Design review: a nanobody against a SpoIIAA-like protein from Pontibacter

The target is a SpoIIAA-like protein from Pontibacter; the sequence shown may be one domain of it. The chosen site is chemically mixed. Its helices offer tyrosine, phenylalanine and leucine side chains, which favor greasy or aromatic partners, but glutamates sit among them. Beside the helices runs a strand with hydrophobic and acidic residues. A binder must cover the greasy parts without leaving the acids unpaired or pressing its own negative charge against them.

The structures and the outcomes below are all computed; no one has tested any of these effects at the bench.

Target sequence: MLLNSLEFIKVFETDYLTLRYSAKEKLIWNEWRGDIPSPQLREAMLYASNFILEQNIELILADFTCMCAPTMQDQVWIAKHTAELLQHSRLRRVANLLAQDIFRQRAIENIYEKASQTPMPCETRDFVSEEDALIWLLSD
Starting nanobody sequence: QVQLVESGGALVQPGGSLRLSCAASGFDSRFGILRWYRQAPGKEREWVAGMIVSNGQTSYEDSVKGRFTISRDDARNTVYLQMNSLKPEDTAVYYCNVVGAREYWGQGTQVTVSS

Folding the sequences together gives this model.
Amino acid sequence: MLLNSLEFIKVFETDYLTLRYSAKEKLIWNEWRGDIPSPQLREAMLYASNFILEQNIELILADFTCMCAPTMQDQVWIAKHTAELLQHSRLRRVANLLAQDIFRQRAIENIYEKASQTPMPCETRDFVSEEDALIWLLSD
Amino acid sequence: QVQLVESGGALVQPGGSLRLSCAASGFDSRFGILRWYRQAPGKEREWVAGMIVSNGQTSYEDSVKGRFTISRDDARNTVYLQMNSLKPEDTAVYYCNVVGAREYWGQGTQVTVSS
């Protein structure tokens, strides 16, 4: 329901990523899929980060529910390089939509506090419900 | 109609150089990601190099890093792959790939590295 009320355009699509953009909400909606090889995953994360900078994106709905977990090496690389690009961005909120088992694992391990060294201008939260993620993203 | 046409494939000796070209027609290649892939006989198609168009940032598969360079010419809507220090294992059909809101592939150009 909430996604259907937003006007999105598709700006990028491959087998492993669809990126949609709402100019009115300054929101991107990223749908990730499958077991993505390391070079393609890193390339796509950098692409999305550059789009966020160029379009002054403020909100991200990142849907990881259909993606195989990246290696720890890729997770660390992505966190570092996207933070370096986005530390001066206009981002305010990032909602990560996760499969239930991954959501539980991250809540227990508190991994984000240990991996990130570069402060980000945004608040990040994990969700299992798309509706809850959007309610939070679009709240005052 | 969108078309990508590769050219420049040839037979070369080990240590030689080639420049592949990918002429784009029917769309503006200034957006998205530009890539080269290759497929050796009996193997799956593999990614070789990519370029994020908006900022020119490039990336390369480890075995070609330092030897291959992806670039483009905006005025001609052409993507290039400069291949130096060629080795027999570089023998493959090379494919141009462009992705934005849709993904497009060329038909390929054969590169053969043999003494």
């Amino acid at each position: 329901m909430l996604l259907n009320s937003l006007e999105f355009i598709k700006v990028f699509e491959t087998d492993y990523l669809t990126l949609r953009y709402s100019a009115k909400e300054k929101l991107i909606w990223n749908e990730w899929r499958g077991d993505i090889p390391s070079p393609q995953l890193r390339e796509a994360m950098l692409y999305a980060s550059n789009f966020i900078l160029e379009q002054n994106i403020e909100l991200i709905l990142a849907d990881f529910t259909c993606m195989c977990a990246p290696t720890m090496q890729d997770q660390v690389w992505i966190a570092k390089h996207t933070a370096e690009l986005l530390q001066h961005s206009r981002l305010r909120r990032v909602a990560n939509l996760l499969a239930q088992d991954i959501f539980r694992q991250r809540a227990i391990e508190n991994i984000y506090e240990k991996a990130s060294q570069t402060p980000m201008p945004c608040e990040t939260r994990d969700f299992v419900s798309e509706e809850d993620a959007l309610i939070w993203l679009l709240s005052d | 109609q969108v078309q990508l046409v590769e050219s420049g494939g040839a037979l070369v000796q080990p240590g030689g150089s080639l420049r592949l070209s990918c002429a784009a027609s029917g769309f503006d290649s200034r957006f998205g990601i530009l890539r080269w892939y290759r497929q050796a006989p009996g193997k799956e198609r593999e990614w070789v190099a990519g370029m994020i168009v908006s900022n020119g940032q490039t990336s390369y598969e480890d075995s070609v890093k330092g030897r291959f360079t992806i670039s483009r010419d905006d005025a001609r809507n052409t993507v290039y792959l400069q291949m130096n220090s060629l080795k027999p294992e570089d023998t493959a059909v090379y494919y141009c790939n462009v992705v934005g809101a849709r993904e497009y592939w060329g038909q390929g150009t054969q590169v053969t590295v043999s003494s």

Numbering runs sequentially along each chain, not by an antibody scheme. In the starting model, the binder's R35 (CDR1) paired with the target's E43 and Y16, while I33 (CDR1) and I52 (CDR2) covered the target's Y47. S54 and N55 (CDR2) hydrogen-bonded to the target's E54 and N50. In CDR3, V99 lay against F12 and T14 of the target, G100 and A101 made backbone hydrogen bonds to its strand, and E103 sat near its D15, a like charge.

1. The first mutant combined R35->S and V99->I. In CDR1, R35 formed a salt bridge with the target's E43 and a hydrogen bond to its Y16; in CDR3, V99 packed against the target's F12 and T14. The R35S/V99I variant is thought to leave this binder far less able to bind the target, so the starting design remained the running best. The model gave no pose reliable enough to show new contacts. A likely reason is that serine, small and uncharged, cannot replace arginine's salt bridge to E43.

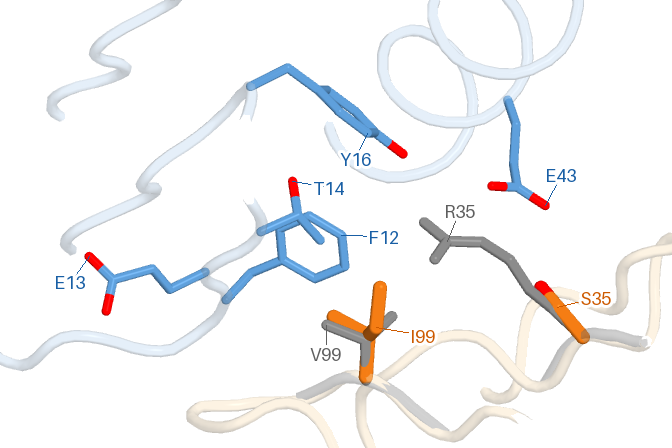
Close-up of R35->S and V99->I, with the old side chains in gray, the new ones in orange and the target's F12, E13, T14, Y16 and E43 in blue. These views use one predicted model apiece and draw its polar contacts as dashes; only those that persist from model to model count as bonds in the text.

2. The next mutant carried G50->D and S59->T, both in CDR2. Each original residue made only marginal contact with the target's E43. The G50D/S59T variant was predicted to bind the target much worse, and the running best did not change. Its new contacts could not be read with confidence. Aspartate brings a negative charge close to the target's glutamate, so repulsion is a plausible cause, though the threonine was never tried separately.

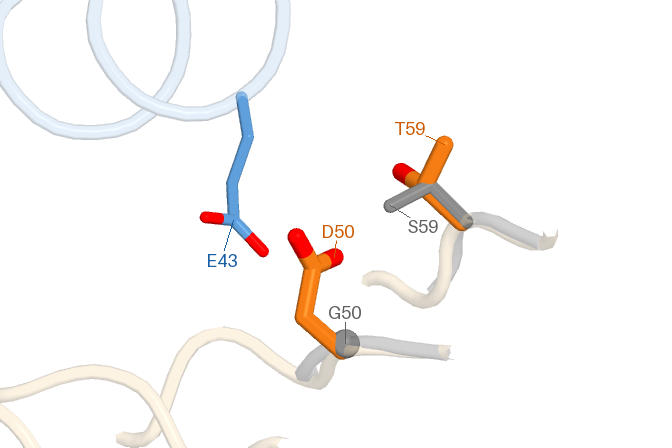
Close-up of G50->D and S59->T near the target's E43.

3. This mutant paired R35->Y in CDR1 with Q57->F in CDR2. R35 held the salt bridge to the target's E43 and the hydrogen bond to Y16, while Q57 lightly touched the target's L46 and N50. Variant R35Y/Q57F was annotated, by prediction, as strongly affinity-lowering; the running best stood. No dependable pose emerged. Tyrosine can hydrogen-bond but carries no positive charge to answer E43, which probably mattered, although phenylalanine at 57 may have contributed.

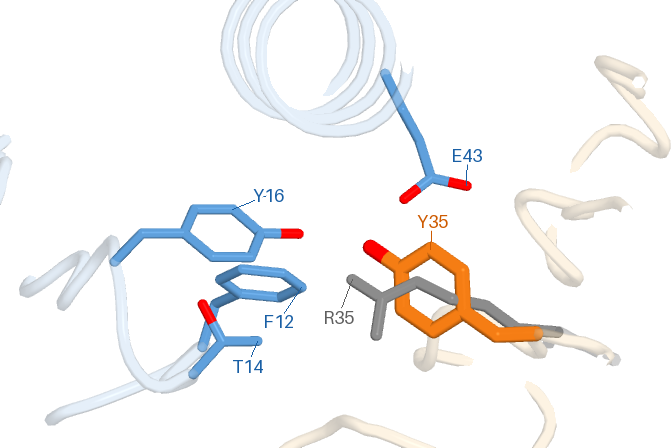
Close-up of R35->Y with the target's F12, T14, Y16 and E43.

4. Two CDR1 replacements came next, G32->D and I33->K. G32 only grazed the target's Y47, whereas I33 packed against F12, E43 and Y47 of the target. As a result of G32D/I33K, affinity toward the target was predicted to be lost by a wide margin, and the running best was kept. The model did not settle on a trustworthy placement. Lysine's charge is probably a poor substitute for isoleucine's greasy surface against F12 and Y47, but the new aspartate cannot be ruled out as the cause.

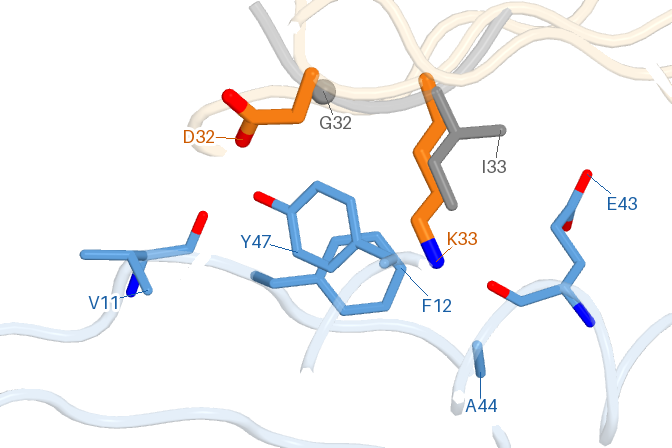
Close-up of G32->D and I33->K with the target's V11, F12, E43, A44 and Y47.

5. This mutant joined I52->F and S59->H in CDR2. I52 packed against the target's L46 and Y47; S59 made slight contact with its E43. The I52F/S59H variant is thought to leave this binder better able to bind the target. It became the running best, and both replacements were carried forward. F52 reached E43 and N50 as well as L46 and Y47, H59 packed on L46, and the binder's W47 gained a hydrogen bond to E43. The larger aromatic ring at 52 probably covers more of the target's helical surface, though the pair was tested only together.

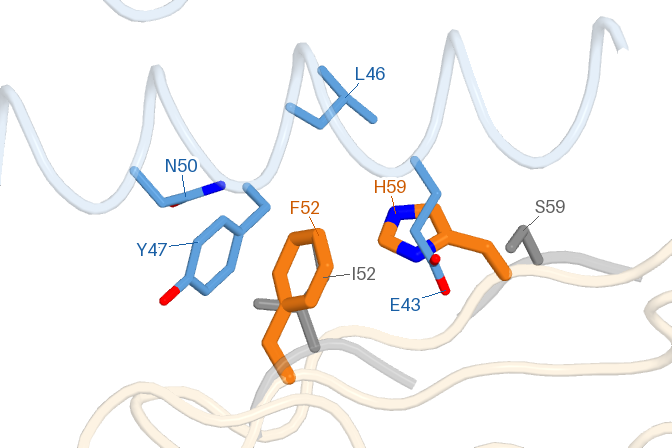
Close-up of I52->F and S59->H with the target's E43, L46, Y47 and N50.

6. Building on that design, the next mutant made F52->L and S54->A. F52 packed against the target's E43, L46, Y47 and N50, and S54 hydrogen-bonded to its E54. The F52L/S54A variant was predicted to bind the target worse, so F52 and S54 stayed. L52 kept only L46 and Y47, and A54 barely met E54. H59 gained contact with E43, but F31 of the binder lost its backbone hydrogen bond to Y47 and its packing on F51 and Q55. Leucine's smaller, non-aromatic side chain and alanine's lack of a polar group both fit the result; their shares are unknown.

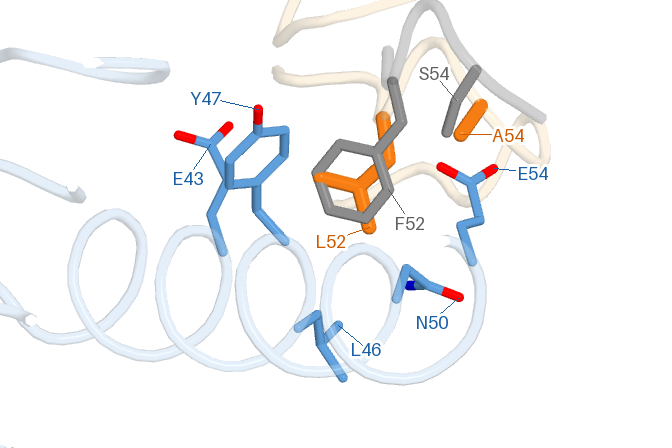
Close-up of F52->L and S54->A with the target's E43, L46, Y47, N50 and E54.

7. Here S54->Y in CDR2 was combined with E103->D in CDR3. S54 held its hydrogen bond to the target's E54, while E103 sat near the target's D15, with like charges facing each other. On prediction alone, variant S54Y/E103D was annotated as strongly affinity-lowering, leaving the running best in place. Y54 actually gained contacts, packing on Y47, N50, F51 and E54 and hydrogen-bonding to the backbone of Y47 and F51. D103 only brushed E13, and the binder's A101 lost its backbone hydrogen bond to V11. Tyrosine's bulk may have disturbed the fit, but the contacts do not settle the matter.

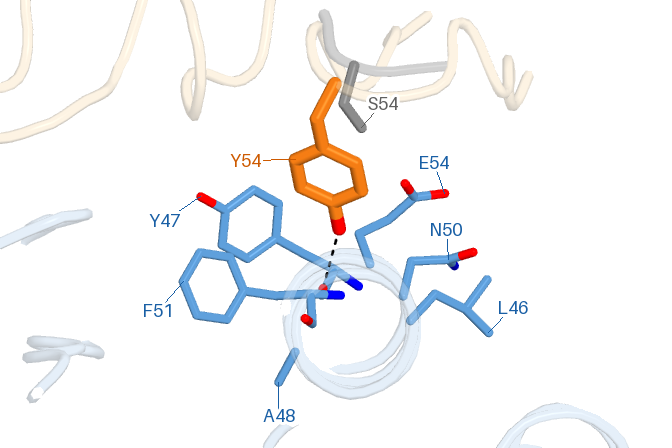
Close-up of S54->Y with the target's L46, Y47, A48, N50, F51 and E54.

8. The next mutant held F31->S in CDR1 and V99->N in CDR3. F31 packed against the target's F51 and Q55 and made a backbone hydrogen bond to Y47; V99 packed on F12 and T14. As a result of F31S/V99N, affinity toward the target was expected to be largely lost, and the running best was retained. No new contacts could be assigned securely. Both replacements exchange a hydrophobic side chain for a polar one, which likely weakens greasy contact with the target.

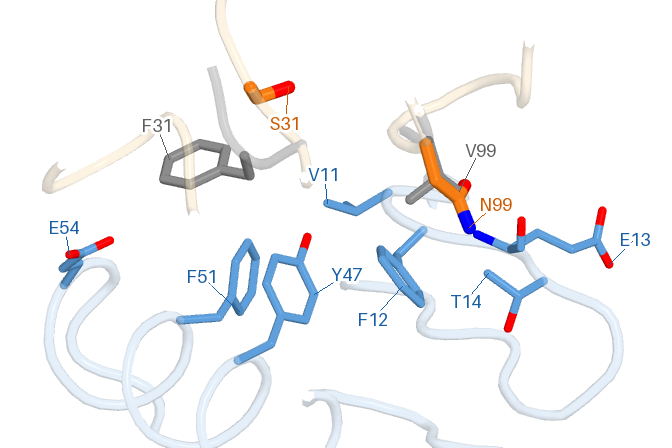
Close-up of F31->S and V99->N with the target's V11, F12, E13, T14, Y47, F51 and E54.

9. This mutant brought together L34->M in CDR1 and Q57->I in CDR2. L34 had no steady contact with the target, while Q57 hydrogen-bonded to the target's N50. The L34M/Q57I variant is thought to leave this binder better able to bind the target. It became the running best, with both replacements added to F52 and H59. M34 still had no steady target contact, and I57 only skimmed N50. The contacts therefore do not explain the gain, which came despite a lost hydrogen bond.

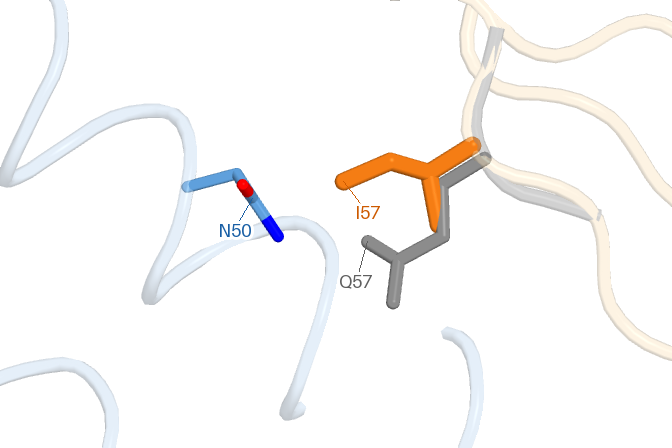
Close-up of Q57->I beside the target's N50.

10. F52->V in CDR2 was tried with G100->R in CDR3. F52 packed on the target's E43, L46, Y47 and N50, and G100 shared a backbone-to-backbone hydrogen bond with its E13. The F52V/G100R variant was predicted to bind the target far worse, so the running best was unchanged. The modelled pose was too uncertain to interpret. Valine is much smaller than phenylalanine and probably covers less of the helical surface, while the effect of the bulky arginine remains unseparated.

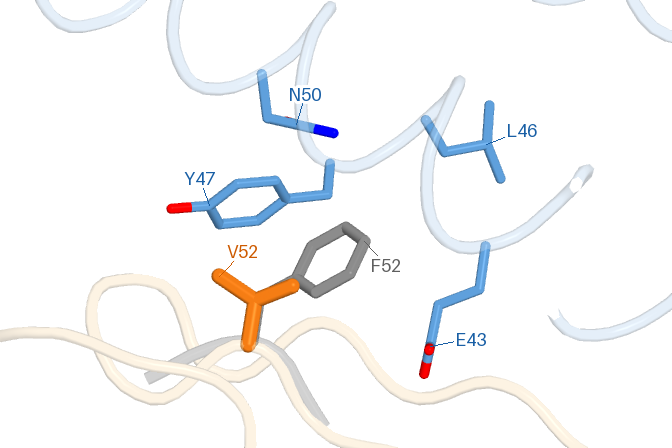
Close-up of F52->V with the target's E43, L46, Y47 and N50.

11. Two neighboring CDR3 residues changed in this mutant, A101->P and R102->K. A101 made a backbone-to-backbone hydrogen bond with the target's V11, and R102 lightly touched its E13. Variant A101P/R102K was annotated, by prediction, as affinity-enhancing. It became the running best, and both replacements joined the four already carried. P101 packed on V11 without the former hydrogen bond, and K102 still only touched E13. Lysine keeps arginine's positive charge near that glutamate, but nothing in the contacts accounts clearly for the improvement.

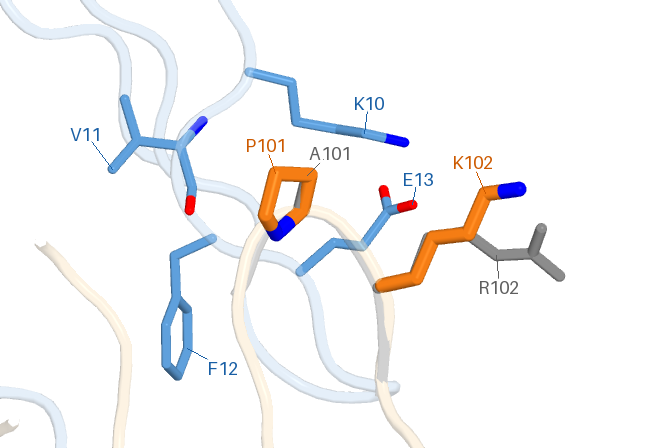
Close-up of A101->P and R102->K with the target's K10, V11, F12 and E13.

12. F52->H in CDR2 was paired with P101->I in CDR3. F52 packed on the target's E43, L46, Y47 and N50, and P101 packed on its V11. As a result of F52H/P101I, affinity toward the target was predicted to be lost, and heavily; the running best kept F52 and P101. The new side chains had no reliably modelled contacts. Histidine is aromatic but more polar than phenylalanine, which may suit L46 and Y47 less well. The isoleucine's part is unknown.

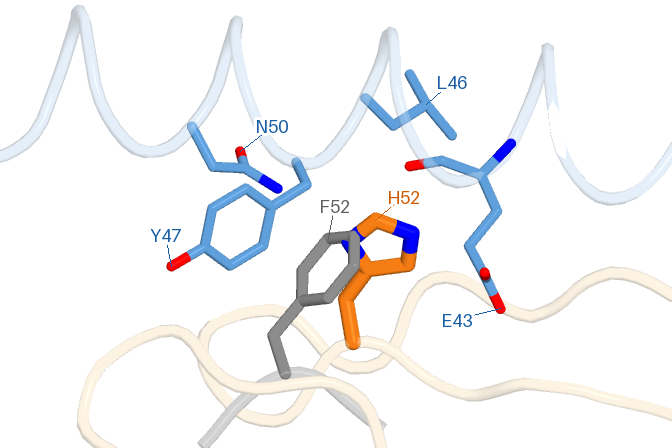
Close-up of F52->H with the target's E43, L46, Y47 and N50.

13. This mutant changed R35->F in CDR1 and E103->L in CDR3. R35 still formed its salt bridge with the target's E43 and its hydrogen bond to Y16, while E103 made light contact with E13, T14 and D15. The R35F/E103L variant is thought to leave this binder much less able to bind the target, and the running best remained. Its interface could not be modelled with confidence. Phenylalanine can supply neither the charge nor the hydrogen bond of arginine, a likely cost beside E43.

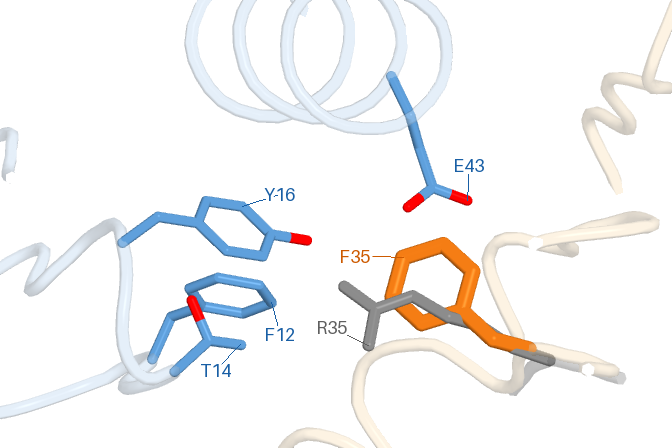
Close-up of R35->F with the target's F12, T14, Y16 and E43.

14. S54->K in CDR2 came with V99->Q in CDR3. S54 hydrogen-bonded to the target's E54; V99 packed against F12 and T14. The S54K/V99Q variant was predicted to bind the target much worse, so neither replacement was kept. The prediction offered no firm contacts for either new residue. Lysine's positive charge might have been expected to suit E54, yet it brought no overall benefit. Polar glutamine in place of valine against F12 is a plausible weakness.

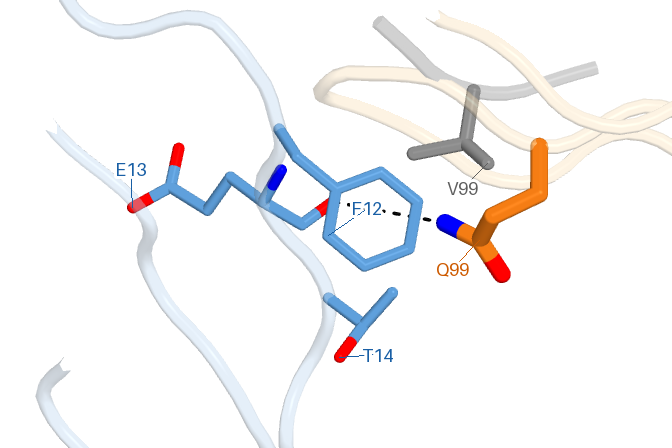
Close-up of V99->Q with the target's F12, E13 and T14.

15. Two aromatic replacements were combined next, I33->F in CDR1 and F52->Y in CDR2. I33 packed on the target's F12, E43 and Y47, and F52 on its E43, L46, Y47 and N50. Variant I33F/F52Y was annotated, again by prediction, as strongly affinity-lowering, and the running best was left alone. F33 kept E43 and Y47 but lost F12. Y52 gained a hydrogen bond to E54, kept Y47 and N50, and lost E43 and L46. The added polar group may have drawn the ring toward E54 at the expense of greasy contact.

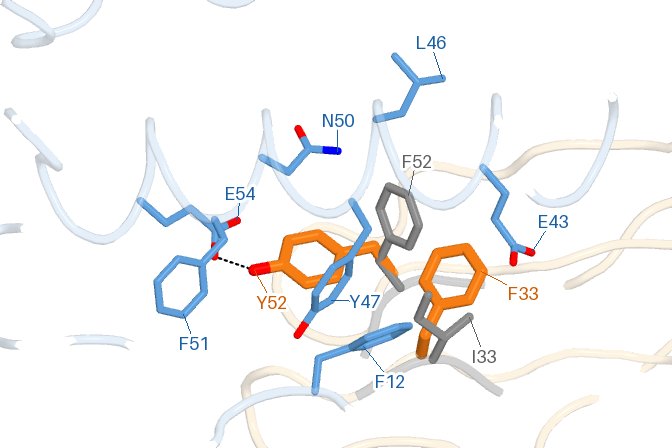
Close-up of I33->F and F52->Y with the target's F12, E43, L46, Y47, N50, F51 and E54.

16. This mutant set F52->W in CDR2 beside E103->G in CDR3. F52 packed on the target's E43, L46, Y47 and N50, and E103 lightly touched E13, T14 and D15. As a result of F52W/E103G, affinity toward the target was predicted to be lost to a large degree, and the running best stood. The model could not place the new contacts convincingly. Tryptophan is larger than phenylalanine and may not fit the same space, though the loss of the side chain at 103 could also matter.

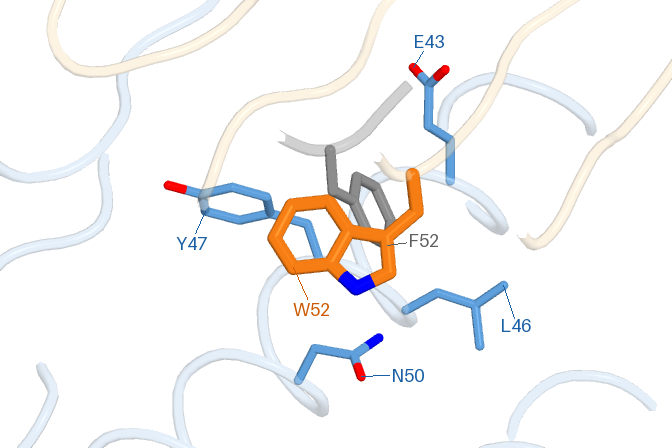
Close-up of F52->W with the target's E43, L46, Y47 and N50.

The overall best was the mutant from paragraph 11, which carries L34->M, I52->F, Q57->I, S59->H, A101->P and R102->K. It was predicted to bind far better than the starting design.

Final nanobody sequence: QVQLVESGGALVQPGGSLRLSCAASGFDSRFGIMRWYRQAPGKEREWVAGMFVSNGITHYEDSVKGRFTISRDDARNTVYLQMNSLKPEDTAVYYCNVVGPKEYWGQGTQVTVSS

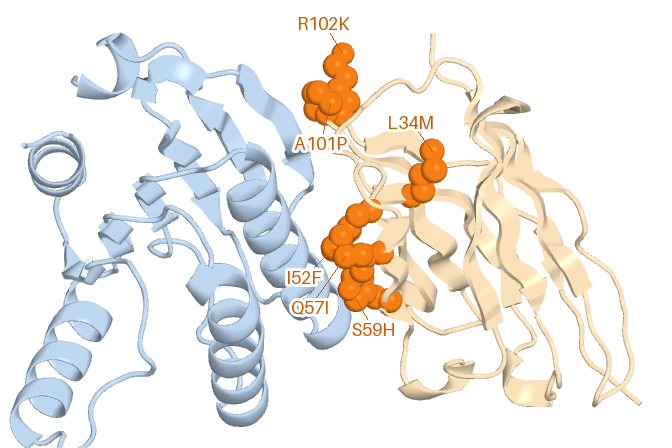
The whole final complex, with the target in pale blue, the binder in pale orange and the side chains that differ from the start as orange spheres.

What this target wants from a binder, as far as the predictions go, is a greasy, aromatic center with well-placed polar partners around it. At position 52 they favor phenylalanine, which spans the target's E43, L46, Y47 and N50. Leucine, valine, histidine, tyrosine and tryptophan all appeared in weaker mutants, though each arrived with a second replacement. Position 33 seems to want isoleucine against F12 and Y47; mutants with lysine or phenylalanine there fared far worse. F31 adds hydrophobic contact with V11 and F51, and the one mutant that gave it up was much weaker.

Arginine at 35 is the clearest charged requirement, since it answers the target's E43 and Y16. Serine, tyrosine and phenylalanine all came with large predicted losses, again in pairs. A small hydroxyl side chain at 54 suits E54 better than the alanine, tyrosine or lysine mutants suggest they would. In CDR3, valine at 99 is favored against F12 and T14: isoleucine, asparagine and glutamine all appeared in much weaker mutants. Proline at 101 and lysine at 102 are worth keeping together, as are histidine at 59 with phenylalanine at 52, and methionine at 34 with isoleucine at 57, because none of these pairs was separated.

The predictions advise against adding negative charge near E43, placing polar groups against the greasy patches, or judging a replacement by its contacts alone: Y54 gained contacts in a much weaker mutant, while I57 and P101 lost hydrogen bonds in stronger ones. E103 looks like an obvious target for change because it lies near the target's acids, yet the mutants with aspartate, leucine or glycine there were all far weaker. Their partner replacements leave its own role open, so it is best kept until it is tested alone.